# An antibody Fv against an archaeal DUF2171 protein

A helical tyrosine near the C-terminus of the target lay where the antibody's heavy and light chains met, touched by loops from both. The target was a DUF2171 domain-containing protein from a Nitrososphaerota archaeon, possibly a single domain of it. All structures here were computed, and every outcome is a prediction drawn from them rather than a measurement.

Target sequence: MNHISHEQYHKLGPNPKKEARGINDYDLGEVHEVEPDIVVTKKGVLDKGKFYLPKSLVNRFDGDKVLFSISKEDAEFYRKD

Starting Fv: VH: QVQLLESGAVLARPGTSVKISCKASGFTFTSSIIHWVKQRPGQGLEWIGGNLIVIDLSMYDPKFQGRVTITADTSTSTVFMELSSLRSEDTAVYYCARLSTVGASYWGQGTLVTVSS VL: DIQMTQSPSSLSASVGDRVTITCKASQDIYGGVSWYQQKPEKAPKSLIYYTDSLEDGVPSRFSGSGSGTDYTLTISSLQPEDFATYYCLQFDFLSATFGGGTKVEIK

Predicted complex (target, then binder):
Amino acid sequence: MNHISHEQYHKLGPNPKKEARGINDYDLGEVHEVEPDIVVTKKGVLDKGKFYLPKSLVNRFDGDKVLFSISKEDAEFYRKD
Amino acid sequence: QVQLLESGAVLARPGTSVKISCKASGFTFTSSIIHWVKQRPGQGLEWIGGNLIVIDLSMYDPKFQGRVTITADTSTSTVFMELSSLRSEDTAVYYCARLSTVGASYWGQGTLVTVSS
Amino acid sequence: DIQMTQSPSSLSASVGDRVTITCKASQDIYGGVSWYQQKPEKAPKSLIYYTDSLEDGVPSRFSGSGSGTDYTLTISSLQPEDFATYYCLQFDFLSATFGGGTKVEIK
Repeated sequence: MNHISHEQYHKLGPNPKKEARGINDYDLGEVHEVEPDIVVTKKGVLDKGKFYLPKSLVNRFDGDKVLFSISKEDAEFYRKD
Repeated sequence: QVQLLESGAVLARPGTSVKISCKASGFTFTSSIIHWVKQRPGQGLEWIGGNLIVIDLSMYDPKFQGRVTITADTSTSTVFMELSSLRSEDTAVYYCARLSTVGASYWGQGTLVTVSS
Repeated sequence: DIQMTQSPSSLSASVGDRVTITCKASQDIYGGVSWYQQKPEKAPKSLIYYTDSLEDGVPSRFSGSGSGTDYTLTISSLQPEDFATYYCLQFDFLSATFGGGTKVEIK
């Protein structure tokens, strides 16, 4: 369960719909875009901010969620509007 | 083909600065993270820092904080590392690398920096 | 900051031997560990990503395992081209750490 394959990352595709969560179920929004080294997430339609999260922070997939090993406070370092 | 091409060897004096470059090709530069790694003669690999290109977020090992600056130029697909206040223990090979936990990693050929009086 | 303690620092082995190299993190790692091989005067080469996934073209005699704080690279039957130095790498929030390296030498 501590293992994410390269093939699993590619299944996120260009129109991903998976929820993104951090430590303690912190809401990172939904996967917006998957790039070679990063996963881009976005909260809501009016929130301009996106999180540009290194793939190295992905802990696992859990149903329709991508779980990142990152706290709310630390996630702000990867945020850009 | 993925390539990271580093600038040539440098001979520098103590107390000065060096800036070395890493030109990327064969992959989407802006969606990448480029790292810098130091290796002293006969010693192991030491992570210096990196840059998350799309948001221009620089990351540094505390040992180098304050002396190192990593920047990127998306127009030339090039990452730079500048190391200031050089000392003899900065004599090393400096690699740029696209390091991945979910796929292949790619390494530059290394840049030898020699610091001598 | 996460420390990575790699052991042994060096070992001598014969062709055909089973070799085991370990990396121990100072705290739990959730993003997995990558393993690299380096020969003298060459850039490192990727062997394993995400703890146990082999890079394309890497022989199946290499394997990785581990979780939490303890991670292992195993070479099931050492070959002449495997004499090199091996490094683990982990990423954390805004940082990364290499292990100290393990030099595998001919006995």

Residues are numbered sequentially along each chain, not by an antibody scheme. The tyrosine was target Tyr78, and the site extended across a strand surface bearing Glu35, Ile38 and Tyr52 and out to the N-terminal segment. Each trial altered the working design, the best so far.

## 1. Light-chain p.Leu94Arg

Light-chain Leu94, in CDR-L3, rested against target Phe77 and Tyr78 and hydrogen-bonded to Tyr78 through its backbone. With p.Leu94Arg applied, predicted binding was roughly maintained, and the change was not kept. Arginine retained only Phe77, but heavy-chain Leu57 and Met59 also reached that ring, perhaps offsetting the loss.

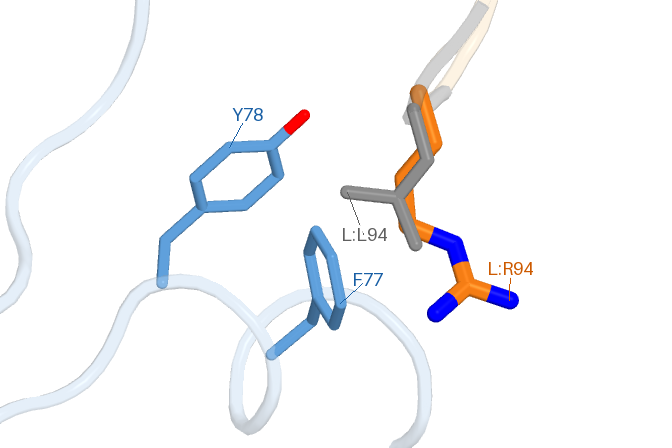
Light-chain p.Leu94Arg beside target Phe77 and Tyr78, with the old side chain gray, the new one orange and target residues blue. Each close-up shows one of several predicted models, with close polar atoms joined by dashes; only those that persist from model to model count as bonds in the text.

## 2. Heavy-chain p.Ile33Val

Heavy-chain Ile33, in CDR-H1, lay against target Asp37, Ile38 and Pro54, with a backbone hydrogen bond to Asp37. Relative to the working design, p.Ile33Val was predicted to disfavor complex formation strongly. No reliable binding orientation emerged. Valine is just one methylene smaller, so this patch may need to be filled very exactly.

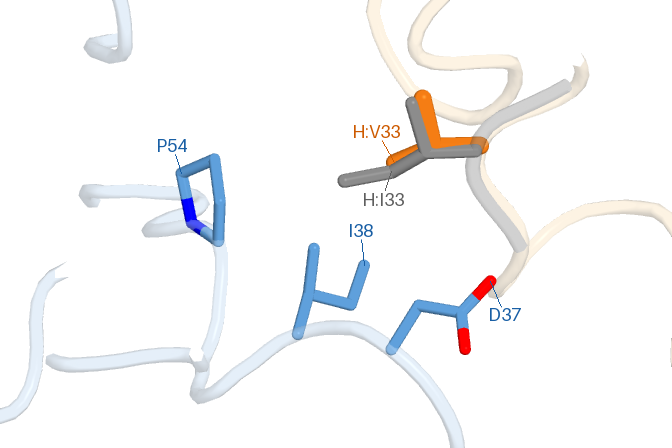
Heavy-chain p.Ile33Val with target Asp37, Ile38 and Pro54.

## 3. Light-chain p.Leu94Gln

Glutamine next replaced light-chain Leu94, the neighbor of target Phe77 and Tyr78. The change probably impaired binding, according to the model. Like arginine, glutamine kept Phe77 and lost Tyr78, but no new contacts appeared elsewhere, which may explain the difference.

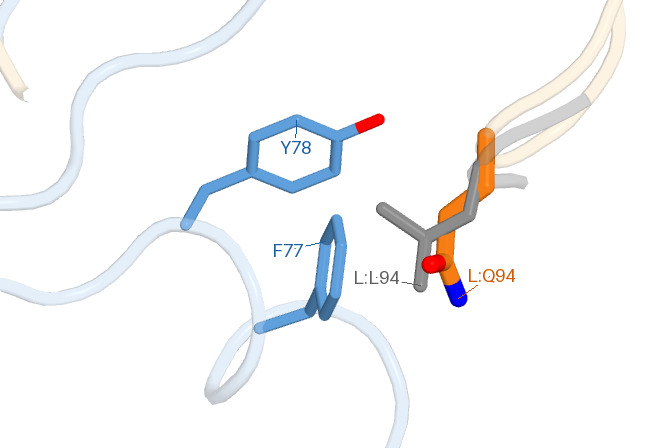
Light-chain p.Leu94Gln with target Phe77 and Tyr78.

## 4. Heavy-chain p.Ile55Glu

Heavy-chain Ile55, in CDR-H2, touched target Tyr52, Tyr78 and Lys80. Owing to p.Ile55Glu, the predicted complex weakened sharply, and the Fv could not be placed with confidence. Although glutamate might have paired with the lysine, the cost of stripping water from a carboxylate beside aromatic rings probably dominated.

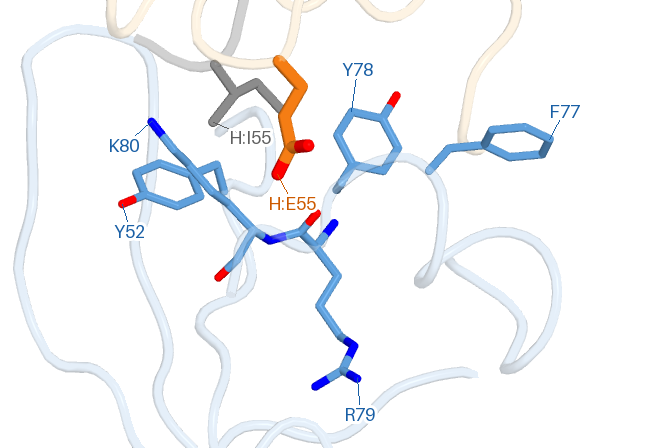
Heavy-chain p.Ile55Glu among target Tyr52, Phe77, Tyr78 and Lys80.

## 5. Heavy-chain p.Ser32Tyr

Heavy-chain Ser32, in CDR-H1, only grazed target Asp37. The modeled complex suggested that p.Ser32Tyr loosened binding. The Fv shifted, bringing the tyrosine against target Ser71 and Glu73, while heavy-chain Ser31 lost target Glu35 and heavy-chain Ile33 lost target Asp37. The ring apparently did not suit the original arrangement, and its new contacts did not make up for those lost.

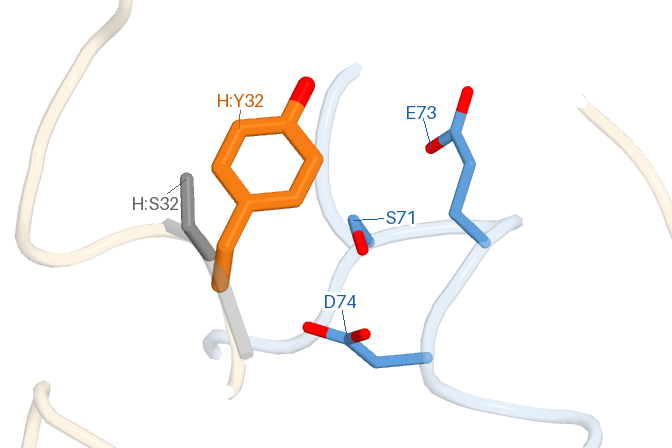
Heavy-chain p.Ser32Tyr near target Ser71, Glu73 and Asp74, with the old binder laid onto the new pose.

## 6. Light-chain p.Tyr30Ser

Light-chain Tyr30, in CDR-L1, covered target Asn59 and Ser69. With p.Tyr30Ser applied, predicted binding was reduced, and the model settled on no dependable orientation. Serine preserves a hydroxyl but lacks the reach and flat surface of the ring, which probably supported this edge of the interface.

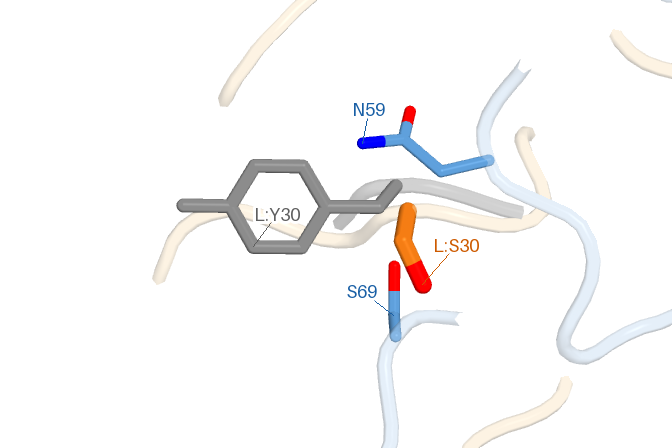
Light-chain p.Tyr30Ser with target Asn59 and Ser69, the variant laid onto the earlier design's pose.

## 7. Heavy-chain p.Ser31His

Heavy-chain Ser31, in CDR-H1, contacted target Glu35. In the model, p.Ser31His seemed to leave complex formation essentially unaffected, and serine stayed. Histidine hydrogen-bonded to target Glu33 and touched Glu35, Ile38 and Tyr52. Across the interface, however, CDR-L3 lost target Phe77 and its hydrogen bond to Tyr78, so gains and losses may have cancelled.

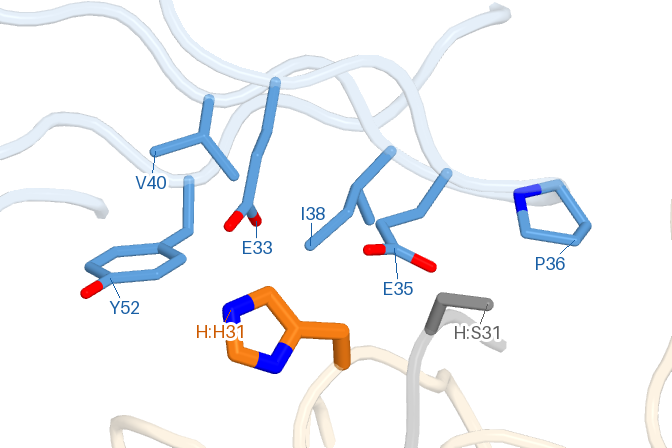
Heavy-chain p.Ser31His with target Glu33, Glu35, Ile38 and Tyr52.

## 8. Light-chain p.Phe93Val

Light-chain Phe93, in CDR-L3, leaned on target Asp74, Phe77 and Tyr78. The prediction was that p.Phe93Val improved binding, and the variant became the working design.

Valine kept target Asp74 and turned to the aliphatic Leu57 and Ile70. Its backbone hydrogen-bonded to target Tyr78, while light-chain Leu94 gave up its own bond to that residue. A compact, branched side chain probably fitted this hydrophobic spot more closely than a ring could.

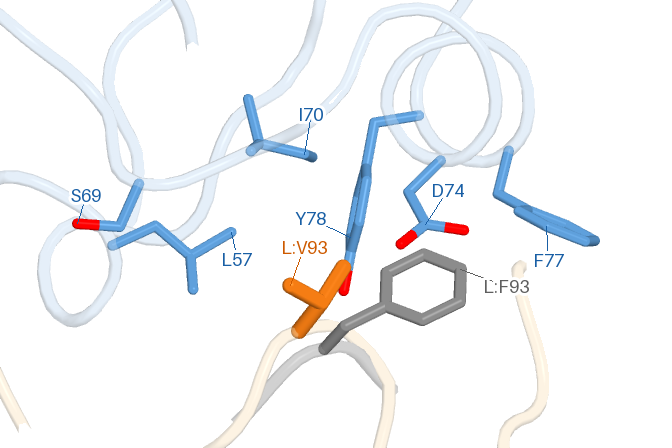
Light-chain p.Phe93Val with target Leu57, Ile70, Asp74, Phe77 and Tyr78.

## 9. Heavy-chain p.Ile55Tyr

Tyrosine was tried in place of heavy-chain Ile55, which sat among target Tyr52, Tyr78 and Lys80. Owing to this change, the modeled complex weakened greatly, with no trustworthy placement of the Fv. Since a charged group and a large ring had both fared badly, the space appeared to call for a moderately sized aliphatic residue.

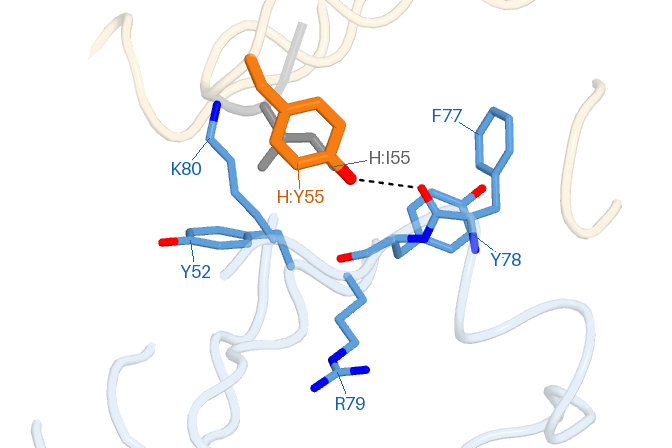
Heavy-chain p.Ile55Tyr among target Tyr52, Phe77, Tyr78 and Lys80.

## 10. Light-chain p.Leu94Ser

Light-chain Leu94 still lay against target Phe77 and Tyr78. The modeled complex suggested that p.Leu94Ser loosened binding. Serine scarcely reached either ring and was probably too short to cover them. New heavy-chain contacts with target Asp37, Ile38 and Pro54 did not compensate.

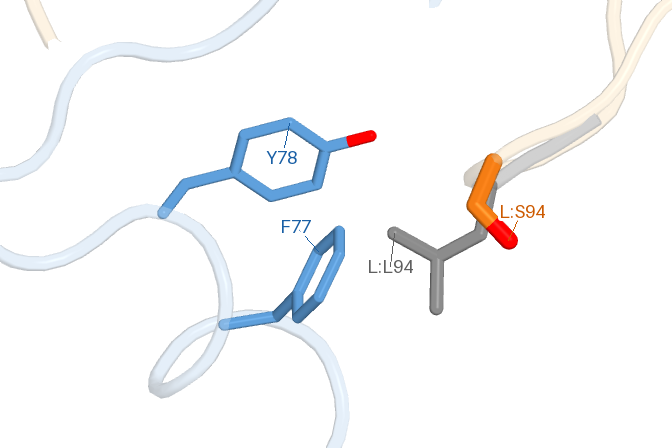
Light-chain p.Leu94Ser with target Phe77 and Tyr78.

## 11. Heavy-chain p.Leu57Thr

Heavy-chain Leu57, in CDR-H2, now touched both target Phe77 and Tyr78. With p.Leu57Thr applied, binding was predicted to be about maintained, and leucine was retained. Threonine held only Phe77, but nearby heavy-chain Met59 joined it there, possibly making up for the smaller side chain.

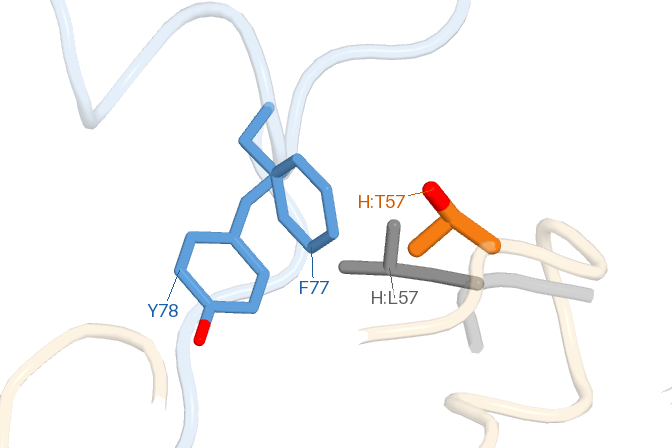
Heavy-chain p.Leu57Thr with target Phe77 and Tyr78.

## 12. Heavy-chain p.Val54Lys

Heavy-chain Val54, in CDR-H2, contacted only target Tyr52. Relative to the working design, p.Val54Lys seemed to favor complex formation in the model, and it was carried forward.

Lysine lay along target Ile38 and Tyr52 and formed a salt bridge with Glu35. Heavy-chain Ser31 also gained hydrogen bonds to target Glu35 and the Asp37 backbone. Lysine likely suited this mixed surface because its methylenes preserved nonpolar contact while its amine reached the acid.

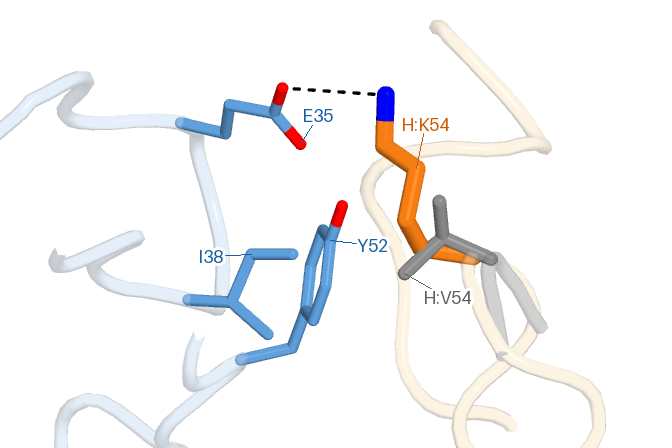
Heavy-chain p.Val54Lys with target Glu35, Ile38 and Tyr52.

## 13. Light-chain p.Leu94Arg

Arginine again replaced light-chain Leu94 beside target Phe77 and Tyr78, now alongside light-chain Val93 and heavy-chain Lys54. This time the change probably improved binding, by the model's estimate, and it entered the working design.

Arginine again touched only target Phe77. Heavy-chain Met59 gained Phe77 and Tyr78, heavy-chain Lys54 drew against target Glu35, and heavy-chain Ile55 lost Tyr78. Unlike in trial 1, light-chain residue 94 had no hydrogen bond left to forfeit, which may have made the exchange cheaper. Neither intervening change was tested alone with arginine, so neither can be credited.

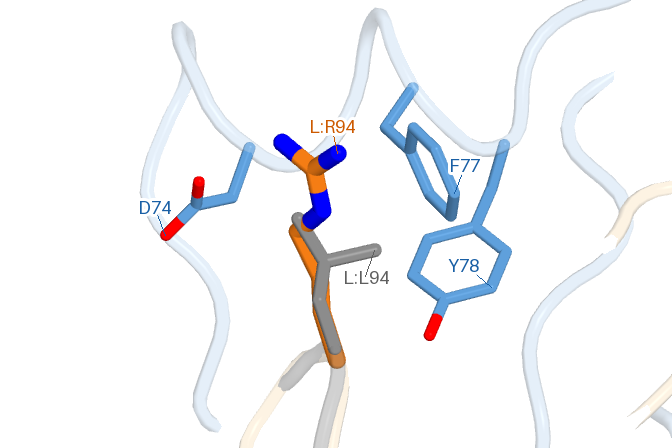
Light-chain p.Leu94Arg with target Asp74, Phe77 and Tyr78.

## 14. Heavy-chain p.Thr28Ser

Heavy-chain Thr28, in CDR-H1, had no lasting contact with the target. After p.Thr28Ser, the predicted complex stayed about as strong as before, and the change was not adopted. Serine likewise stood clear, so the missing methyl presumably mattered little, although heavy-chain Lys54 lost some packing against target Glu35.

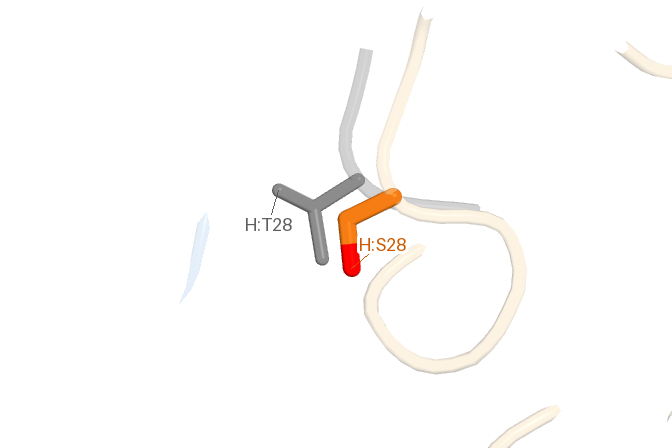
Heavy-chain p.Thr28Ser, with no target residue close enough to be drawn.

## 15. Light-chain p.Asp92Gly

Light-chain Asp92, in CDR-L3, merely brushed target Leu57. The modeled complex suggested that p.Asp92Gly did not appreciably change binding, and aspartate remained. Glycine made the same marginal contact, with small rearrangements elsewhere, implying that the carboxylate contributed little.

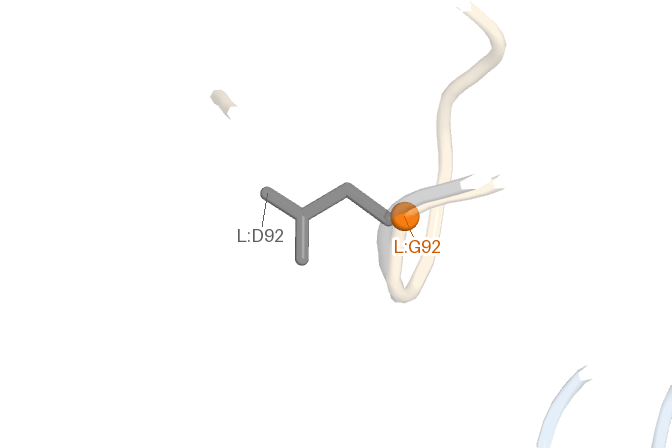
Light-chain p.Asp92Gly, with no target residue near enough to be shown.

## 16. Light-chain p.Tyr50Arg

Light-chain Tyr50, in CDR-L2, rested on target His3 and Ile4 and hydrogen-bonded to the backbone from Asn2 to Ile4. With p.Tyr50Arg applied, predicted binding was largely maintained, and tyrosine was kept. Arginine touched target Ile4 and Tyr9, hydrogen-bonding to Tyr9 and the backbones of Ile4 and Val58. One polar network apparently replaced another of similar worth.

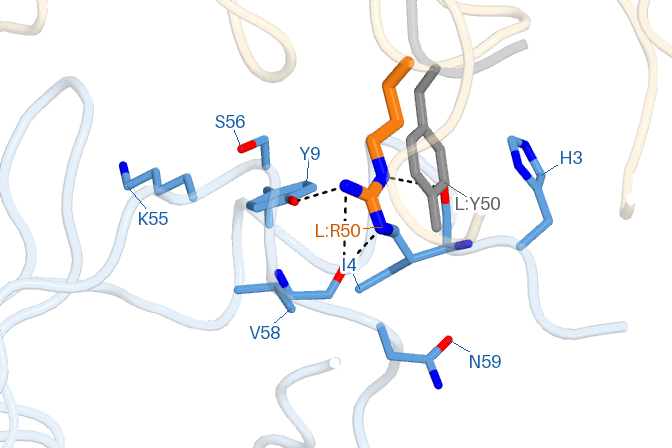
Light-chain p.Tyr50Arg with target His3, Ile4, Tyr9 and Val58.

## 17. Light-chain p.Tyr50Phe

This change removed the hydroxyl from light-chain Tyr50, the hydrogen-bonding partner of the target's N-terminal backbone. Relative to the working design, p.Tyr50Phe seemed to leave predicted complex formation about the same, and it was not kept. Phenylalanine made no hydrogen bonds but lay against target Ile4, Ser5, His6 and Tyr9. This region appeared to accept large side chains in several arrangements.

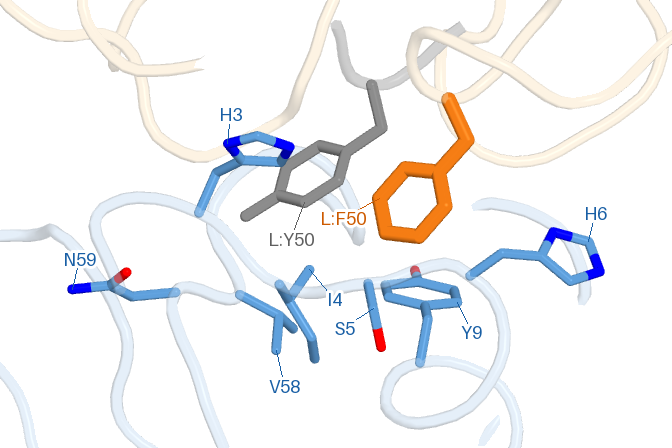
Light-chain p.Tyr50Phe with target Ile4, Ser5, His6 and Tyr9.

## What the predictions favored

The best design came from trial 13 and combined heavy-chain p.Val54Lys with light-chain p.Phe93Val + p.Leu94Arg. It was predicted to bind far better than the starting Fv, through a confidently modeled interface.

Final Fv: VH: QVQLLESGAVLARPGTSVKISCKASGFTFTSSIIHWVKQRPGQGLEWIGGNLIKIDLSMYDPKFQGRVTITADTSTSTVFMELSSLRSEDTAVYYCARLSTVGASYWGQGTLVTVSS VL: DIQMTQSPSSLSASVGDRVTITCKASQDIYGGVSWYQQKPEKAPKSLIYYTDSLEDGVPSRFSGSGSGTDYTLTISSLQPEDFATYYCLQFDVRSATFGGGTKVEIK

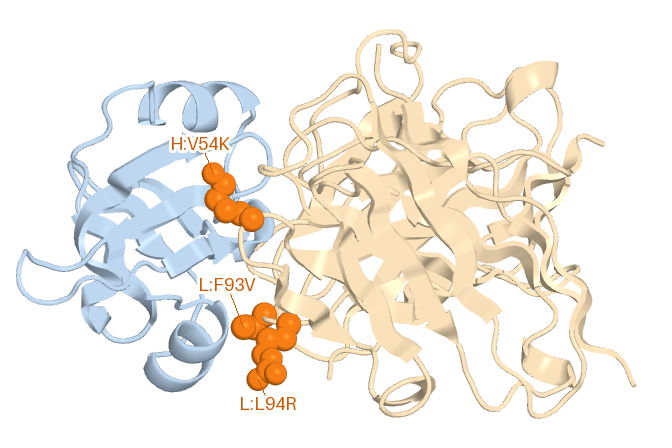
The final complex, with the target pale blue, the binder pale orange and side chains that differ from the start as orange spheres.

The predictions favored closely fitted aliphatic side chains on the target's hydrophobic surfaces: heavy-chain Ile33 against target Ile38 and Pro54, heavy-chain Ile55 by target Tyr52, and light-chain Val93 against target Ile70, with its backbone bonded to Tyr78. Heavy-chain Leu52, Leu57 and Met59 supplied further cover around target Tyr78.

Long, basic side chains suited the neighboring positions. Heavy-chain Lys54 paired with target Glu35, and heavy-chain Arg98, never varied, with target Asp37. Light-chain Arg94 beside target Phe77 helped only once the other changes were present. Light-chain position 30 favored its tyrosine over serine, whereas light-chain positions 50 and 92 and heavy-chain positions 28, 31 and 57 tolerated the replacements tried.

Above all, the predictions argued against shortening heavy-chain Ile33 or putting an acid or a large ring at heavy-chain position 55. They also disfavored a bulky residue at heavy-chain position 32 and a neutral polar one at light-chain position 94.